Researcher: The target is a Bet v I/Major latex protein domain-containing protein from Ziziphus jujuba, possibly one domain of it, and the design is an 86-residue minibinder.

Target: MEVYKYEDYVHIPNICPHKFFKAYCKNHGGITKRVGSRHVENLKGSGGVGTVRKIRWQNGGRLCHETHTITTIDEVKLTYCYTVSESHVLTGRVERASYETTFSPHAGGVRIKKVARYHHDGVETIEVLAKAHIQEIFEHYHSVGHHLRQNPDDY

Starting design: QESRIIAELGDILMNGTMTDLAVFVVDNGDVLLAMRGISSSSSSRRRVEDLFELLEDLQELMRIFRRRRDDDDDDDDDFDRRFFFG

How does the design sit?

Modeller: All structures and binding effects here are computed, not measured. The binder's second and third helices lie against the target's E124 to E136 stretch, mostly helix, with V23, V26, V48 and F52 making nonpolar contact. Binder T17 and T19 hydrogen-bond to target E136. Salt bridges join binder D11 and D20 to target R62, D27 to target R93, and R47 to target E124. The binder's tail, F83 to G86, reaches toward target Y24, R38 and H140.

Researcher: Does the first swap, I12T, improve binding, or is it a liability?

Modeller: It's a large predicted liability, leaving no reliable bound arrangement. I12, in the first helix, only grazes target R62. Perhaps the smaller, polar threonine supports the binder's own fold less well.

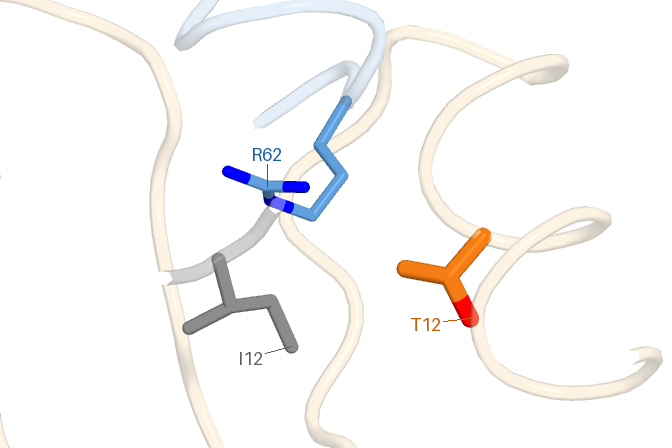
I12T is overlaid on the earlier pose near target R62, with the old side chain gray, the new one orange and target residues blue. Throughout, dashed lines are the polar contacts of just the one model drawn; a bond that most other predictions lack is treated as absent in the text.

Researcher: Weaker or stronger: the binder with Q1G?

Modeller: Much weaker in the prediction, with no convincing placement. Q1, at the binder's tip, has no consistent target contact, so the interface doesn't explain this.

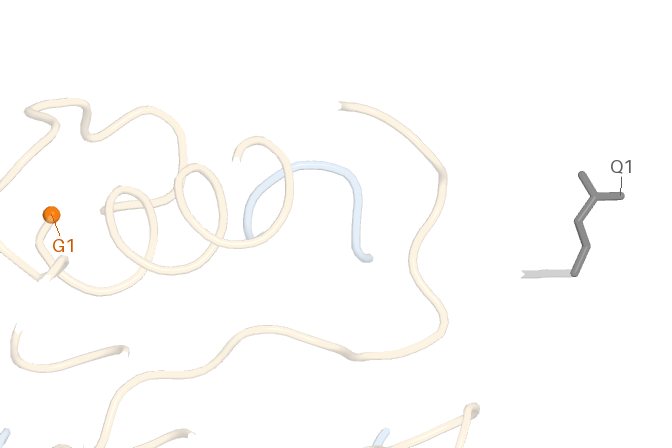
Q1G is overlaid on the earlier pose, with no target residue near enough to draw.

Researcher: Does F52L reduce binding?

Modeller: No, it increases predicted binding and becomes the working design. In the third helix, phenylalanine touches target E127, V128 and K131, while leucine rests on V128 alone. Binder A22 now meets target L129, and binder Q59 hydrogen-bonds to target Q135. The smaller hydrophobic side chain may let the helices settle closer.

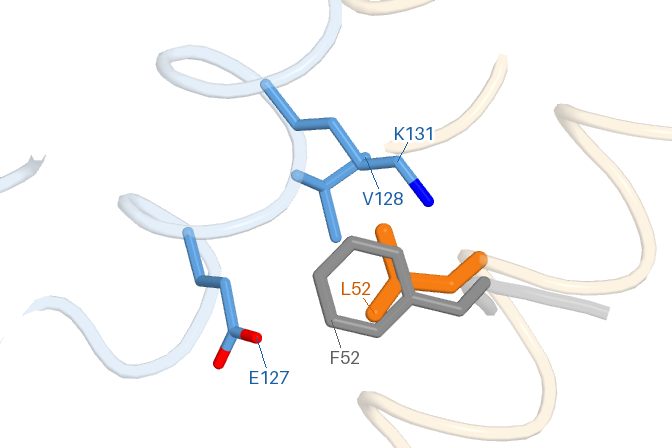
F52L is shown beside target E127, V128 and K131.

Researcher: Is V48T an improvement or a liability?

Modeller: A large liability, as modelled. Valine, in the third helix, now lies against target E127. Threonine keeps that contact and hydrogen-bonds to target E124's backbone, but the binder moves, losing S44's bond to E124 and some tail contacts. The new hydroxyl may favor a poorer seating.

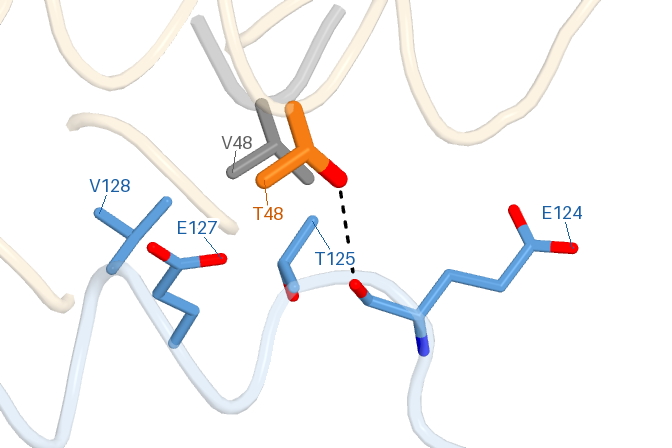
V48T is shown with target E124, T125, E127 and V128.

Researcher: Weaker or stronger with T19G, F79M, F83Y and F85Y together?

Modeller: Predicted weaker. In the second helix, glycine keeps the backbone bond to target E136 but loses threonine's side-chain bond. Position 79 stays free of the target. As the binder repositions, residue 83 moves from target I31 to S143, residue 85 moves from target R38 to E136 and H140, and binder G86 loses its backbone bonds. No one swap can be blamed.

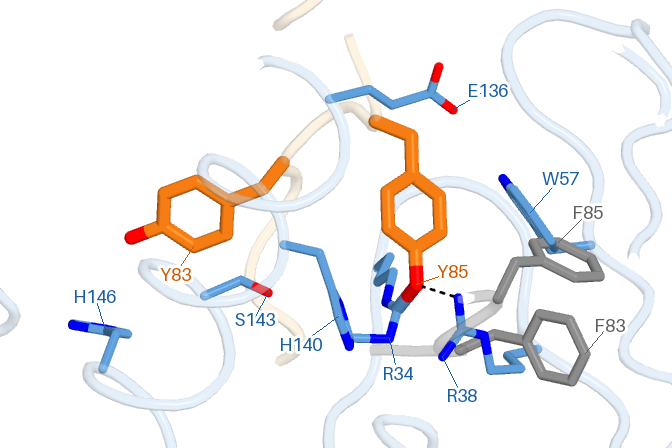
F85Y and F83Y appear near target R38, E136, H140 and S143, with the old binder overlaid on the new pose.

Researcher: Do T17G, T19N, D20Q and R82Y reduce binding?

Modeller: Yes, sharply in the prediction, and no dependable complex emerges. Binder T17 and T19 contact target E136, D20 holds target N59 and R62, and R82 bonds to target H147. Glutamine lacks the charge for the R62 salt bridge, which may contribute, though several contacts are altered at once.

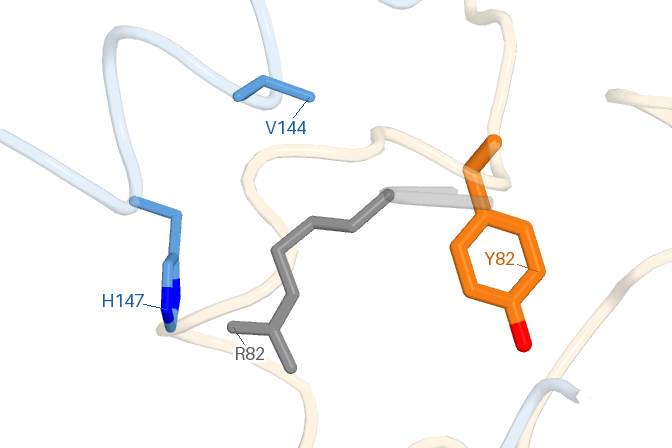
R82Y is overlaid on the earlier pose near target V144 and H147.

Researcher: With L52 in place, does I12T help or hurt?

Modeller: It again hurts predicted binding badly, with no trustworthy pose. I12 still only brushes target R62, so a role within the binder remains plausible.

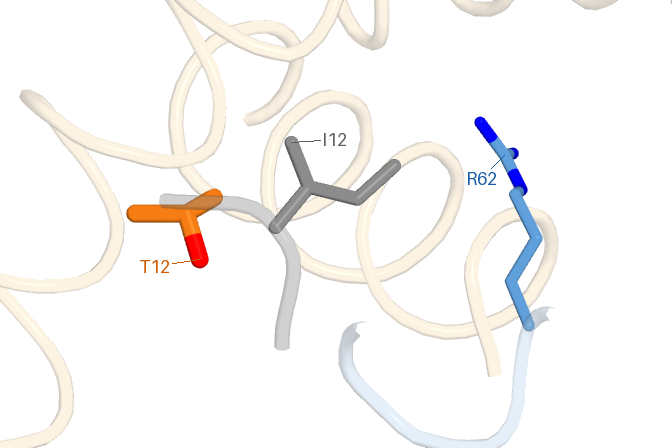
I12T is overlaid on the earlier pose beside target R62.

Researcher: Weaker or stronger with R47M?

Modeller: Neither, by prediction, so R47 stays. Its salt bridge from the third helix to target E124 gives way to glancing contact with E124 and T125, and the tail's contacts reshuffle. That bridge looks dispensable.

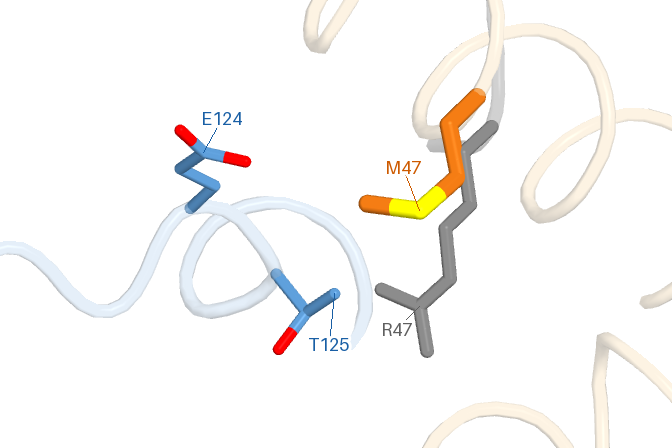
R47M is shown near target E124 and T125.

Researcher: Does F83Y alone reduce binding?

Modeller: No, predicted binding holds, but the swap isn't kept. Phenylalanine rests on target I31, whereas tyrosine only skims target N27, R38 and H140. Binder R82 also stops leaning on target H147. These tail contacts seem to contribute little.

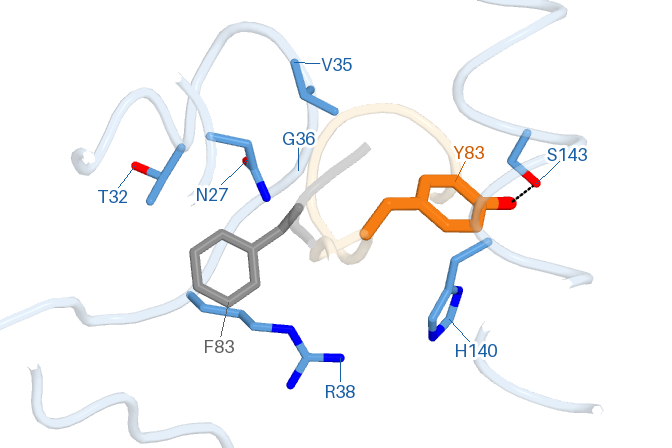
F83Y is shown with target residues including N27, R38 and H140.

Researcher: Are D20E, A22W, R45N and L51I together a gain or a liability?

Modeller: A large predicted liability, with no credible docking. Binder D20 bonds to target N59 and R62, A22 sits against target L129, R45 pairs with target E127, and L51 grazes target T125 and V128. Tryptophan could crowd alanine's small space, and asparagine gives up arginine's charge, but neither effect is isolated.

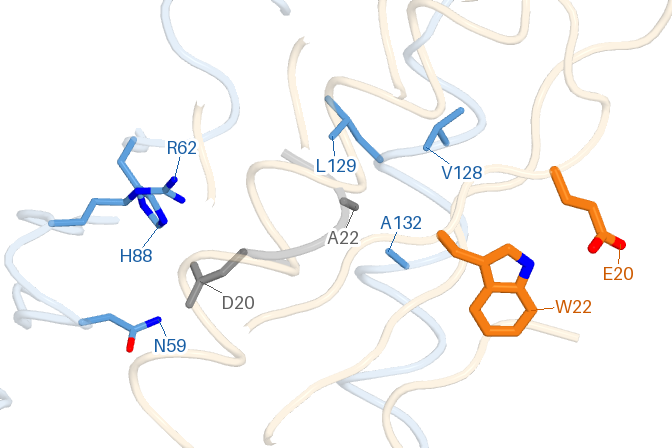
D20E and A22W are overlaid on the earlier pose near target N59, R62, V128 and L129.

Researcher: Weaker or stronger with D20Q, D27P, R63K and D77M?

Modeller: Far weaker as computed, and the placement is unreliable. Binder R63 and D77 have no lasting target contacts. The other swaps remove the charges paired with target R62 and R93, and proline may also distort the second helix.

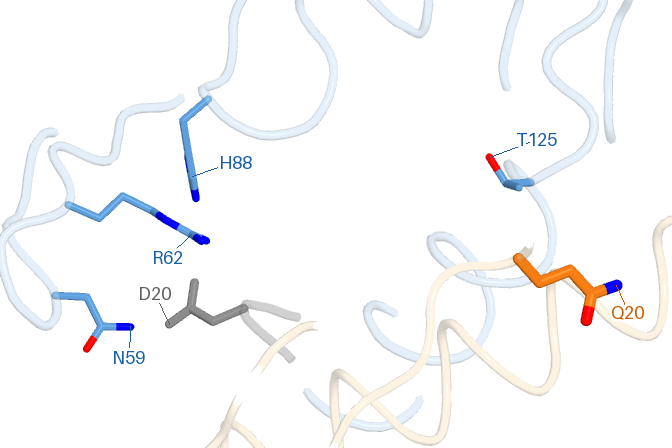
D20Q is overlaid on the earlier pose near target N59, R62 and H88.

Researcher: Do T17S, M18L, D20E and V23A reduce binding?

Modeller: No, they raise predicted binding and give the new working design. At the start of the second helix, S17 hydrogen-bonds to target E136, where threonine was only leaning on it. Residue 18 moves from target E136 and E139 onto A132 and Q135, with a backbone bond to E136. The longer E20 loses the bond to target N59 but keeps the R62 bridge and reaches target H88.

Alanine at 23 gives up target V89, only brushing R93 and L129. The binder resettles, bringing T19 against target H133 and A22 against target V128 while shedding several tail contacts. A closer helix fit may explain the gain, which belongs to the whole set.

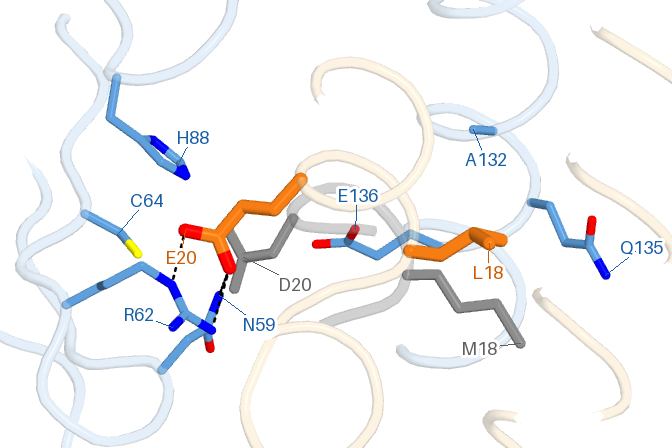
D20E and M18L are shown with target R62, H88, A132, Q135 and E136.

Researcher: Does R82N improve binding, or is it a liability?

Modeller: Neither; it's predicted neutral, and R82 stays. This tail arginine now touches target V35. Asparagine finds no regular partner, so that contact appears to matter little.

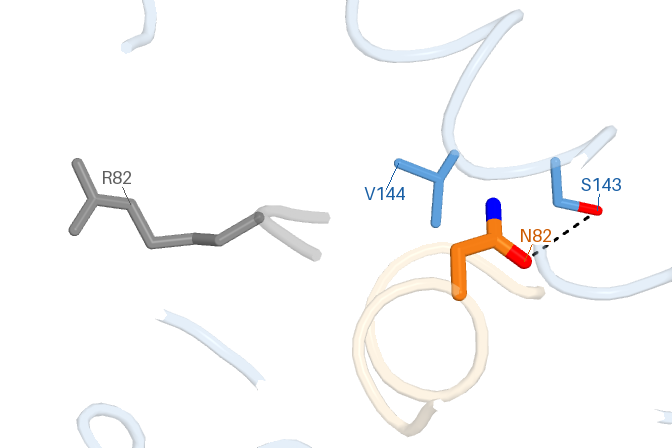
R82N appears near target S143 and V144, with the old binder overlaid on the new pose.

Researcher: Weaker or stronger with D27L, L52M, F83Y and F84G?

Modeller: Much weaker, the model predicts. Leucine at 27 loses the bridge to target R93. M52 spreads across target E127, V128 and K131, as phenylalanine does in the starting design. Positions 83 and 84 have little or no contact either way. The binder shifts, parting A22 from target V128 and V48 from target E127. The lost charge and longer side chain are both suspects.

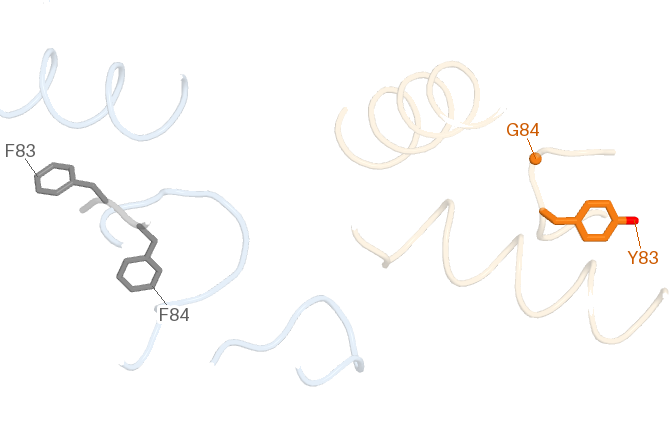
F83Y and F84G appear with the old binder overlaid on the new pose and no target residue near enough to draw.

Researcher: Does R66Q reduce binding?

Modeller: No, computed binding holds, and the working design is unchanged. Neither side chain at this third-helix position engages the target, which fits that result.

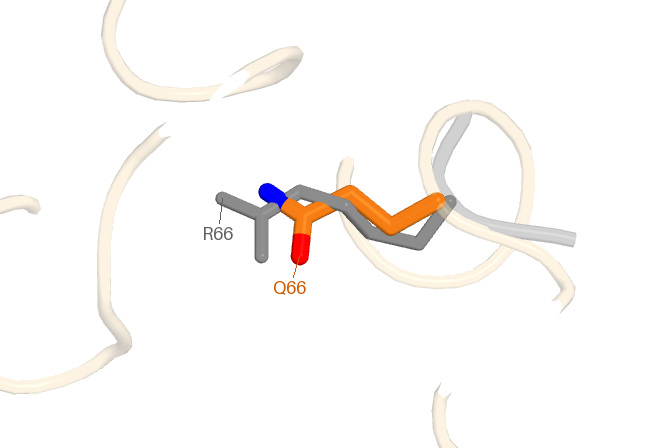
R66Q is shown with no target residue close enough to draw.

Researcher: Do L55F, Q59D, R81E and F85L help or hurt?

Modeller: They hurt predicted binding greatly. In the third helix, L55 grazes target V128 and A132, while F55 presses on A132. Binder Q59 skims target Q135 and E139, while D59 bonds to Q135. The tail gains a faint contact from E81 to target K33 and loses F85's light ones to target R38 and H140. The binder moves, possibly pushed by the added bulk, but the contacts give no clear cause.

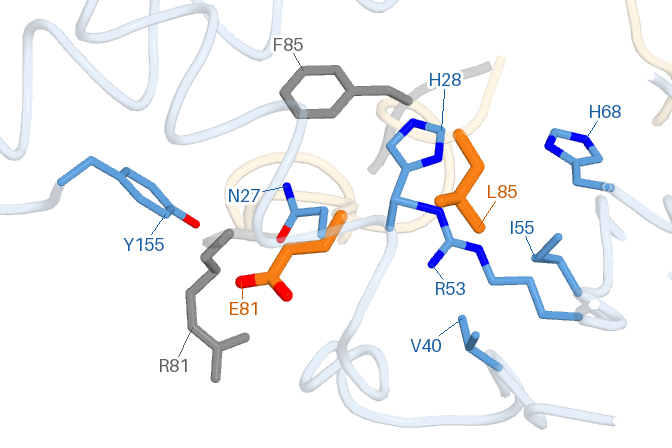
F85L and R81E are shown with target residues including N27, H28, R53 and I55.

Researcher: Weaker or stronger with L18M, T19V, Q59T and F84A?

Modeller: Weaker in the prediction. M18 keeps leucine's contacts and also leans on target E136. V19 still meets target V89 and H133, but lacks the hydroxyl that bonds to E136. Positions 59 and 84 lose faint contacts, and A22 leaves target V128 as the binder shifts. The missing hydroxyl is a plausible but unisolated cause.

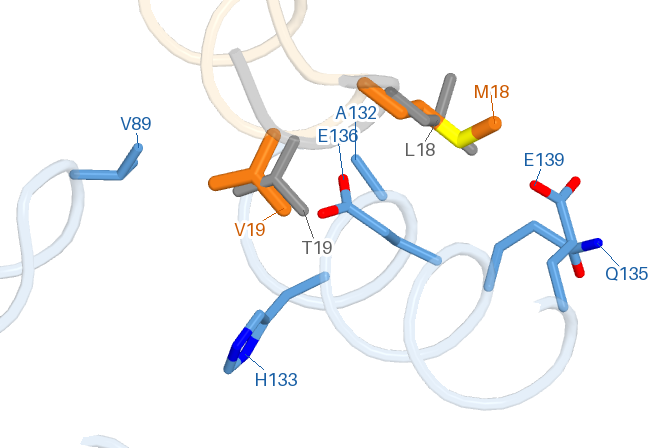
T19V and L18M are shown with target V89, A132, H133, Q135 and E136.

Researcher: Does L18I reduce binding?

Modeller: No, predicted binding holds, and L18 stays. Despite some repositioning, isoleucine keeps target A132 and the backbone bond to E136, trading its Q135 contact for E136. Either branched hydrophobic side chain seems to fit.

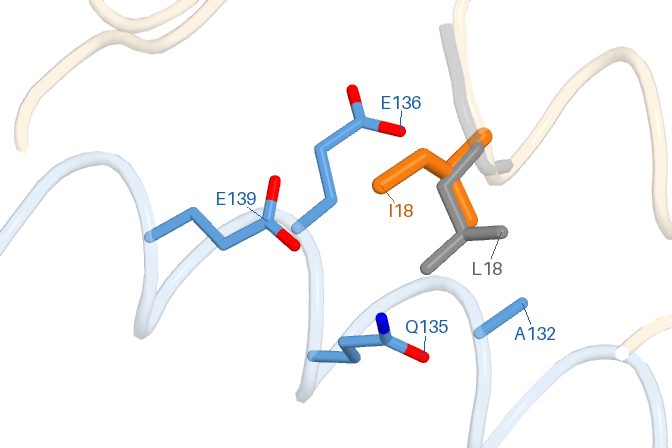
L18I is shown with target A132, Q135, E136 and E139.

Researcher: Which design comes out best?

Modeller: The one carrying F52L, T17S, M18L, D20E and V23A. It is predicted to bind better than the start, with a confidently modelled interface.

Final design: QESRIIAELGDILMNGSLTELAAFVVDNGDVLLAMRGISSSSSSRRRVEDLLELLEDLQELMRIFRRRRDDDDDDDDDFDRRFFFG

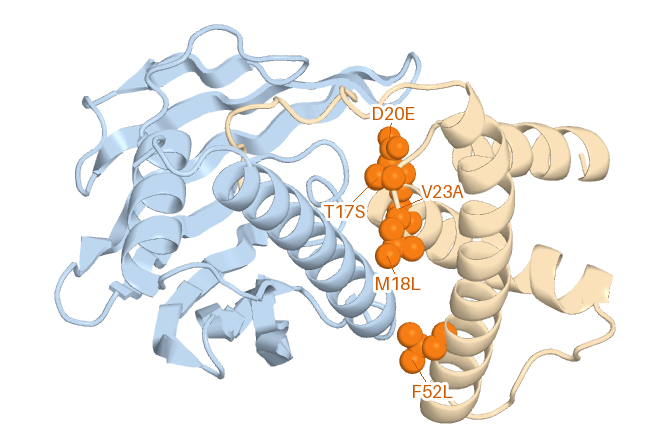
The final complex shows the target in pale blue, the binder in pale orange and side chains that differ from the start as orange spheres.

Researcher: What does this target want from a binder?

Modeller: The predictions favor modest nonpolar side chains along the target's T125 to A132 stretch: leucine or isoleucine at binder position 18, alanine at 22, valine at 26 and 48, and leucine at 52. They favor hydroxyls at 17 and 19 for target E136, and acids at 11 and 20 for target R62 and at 27 for target R93. Much of that rests on contacts and grouped swaps; the single-swap evidence is clearest for leucine over phenylalanine at 52 and valine over threonine at 48.

Positions 47, 66, 82 and 83 tolerate the single swaps tried. The predictions argue against I12T and Q1G despite their scant target contact. Less certainly, they discourage losing the hydroxyl at 19, neutralizing 20 or 27, and adding bulk at 22 or 55.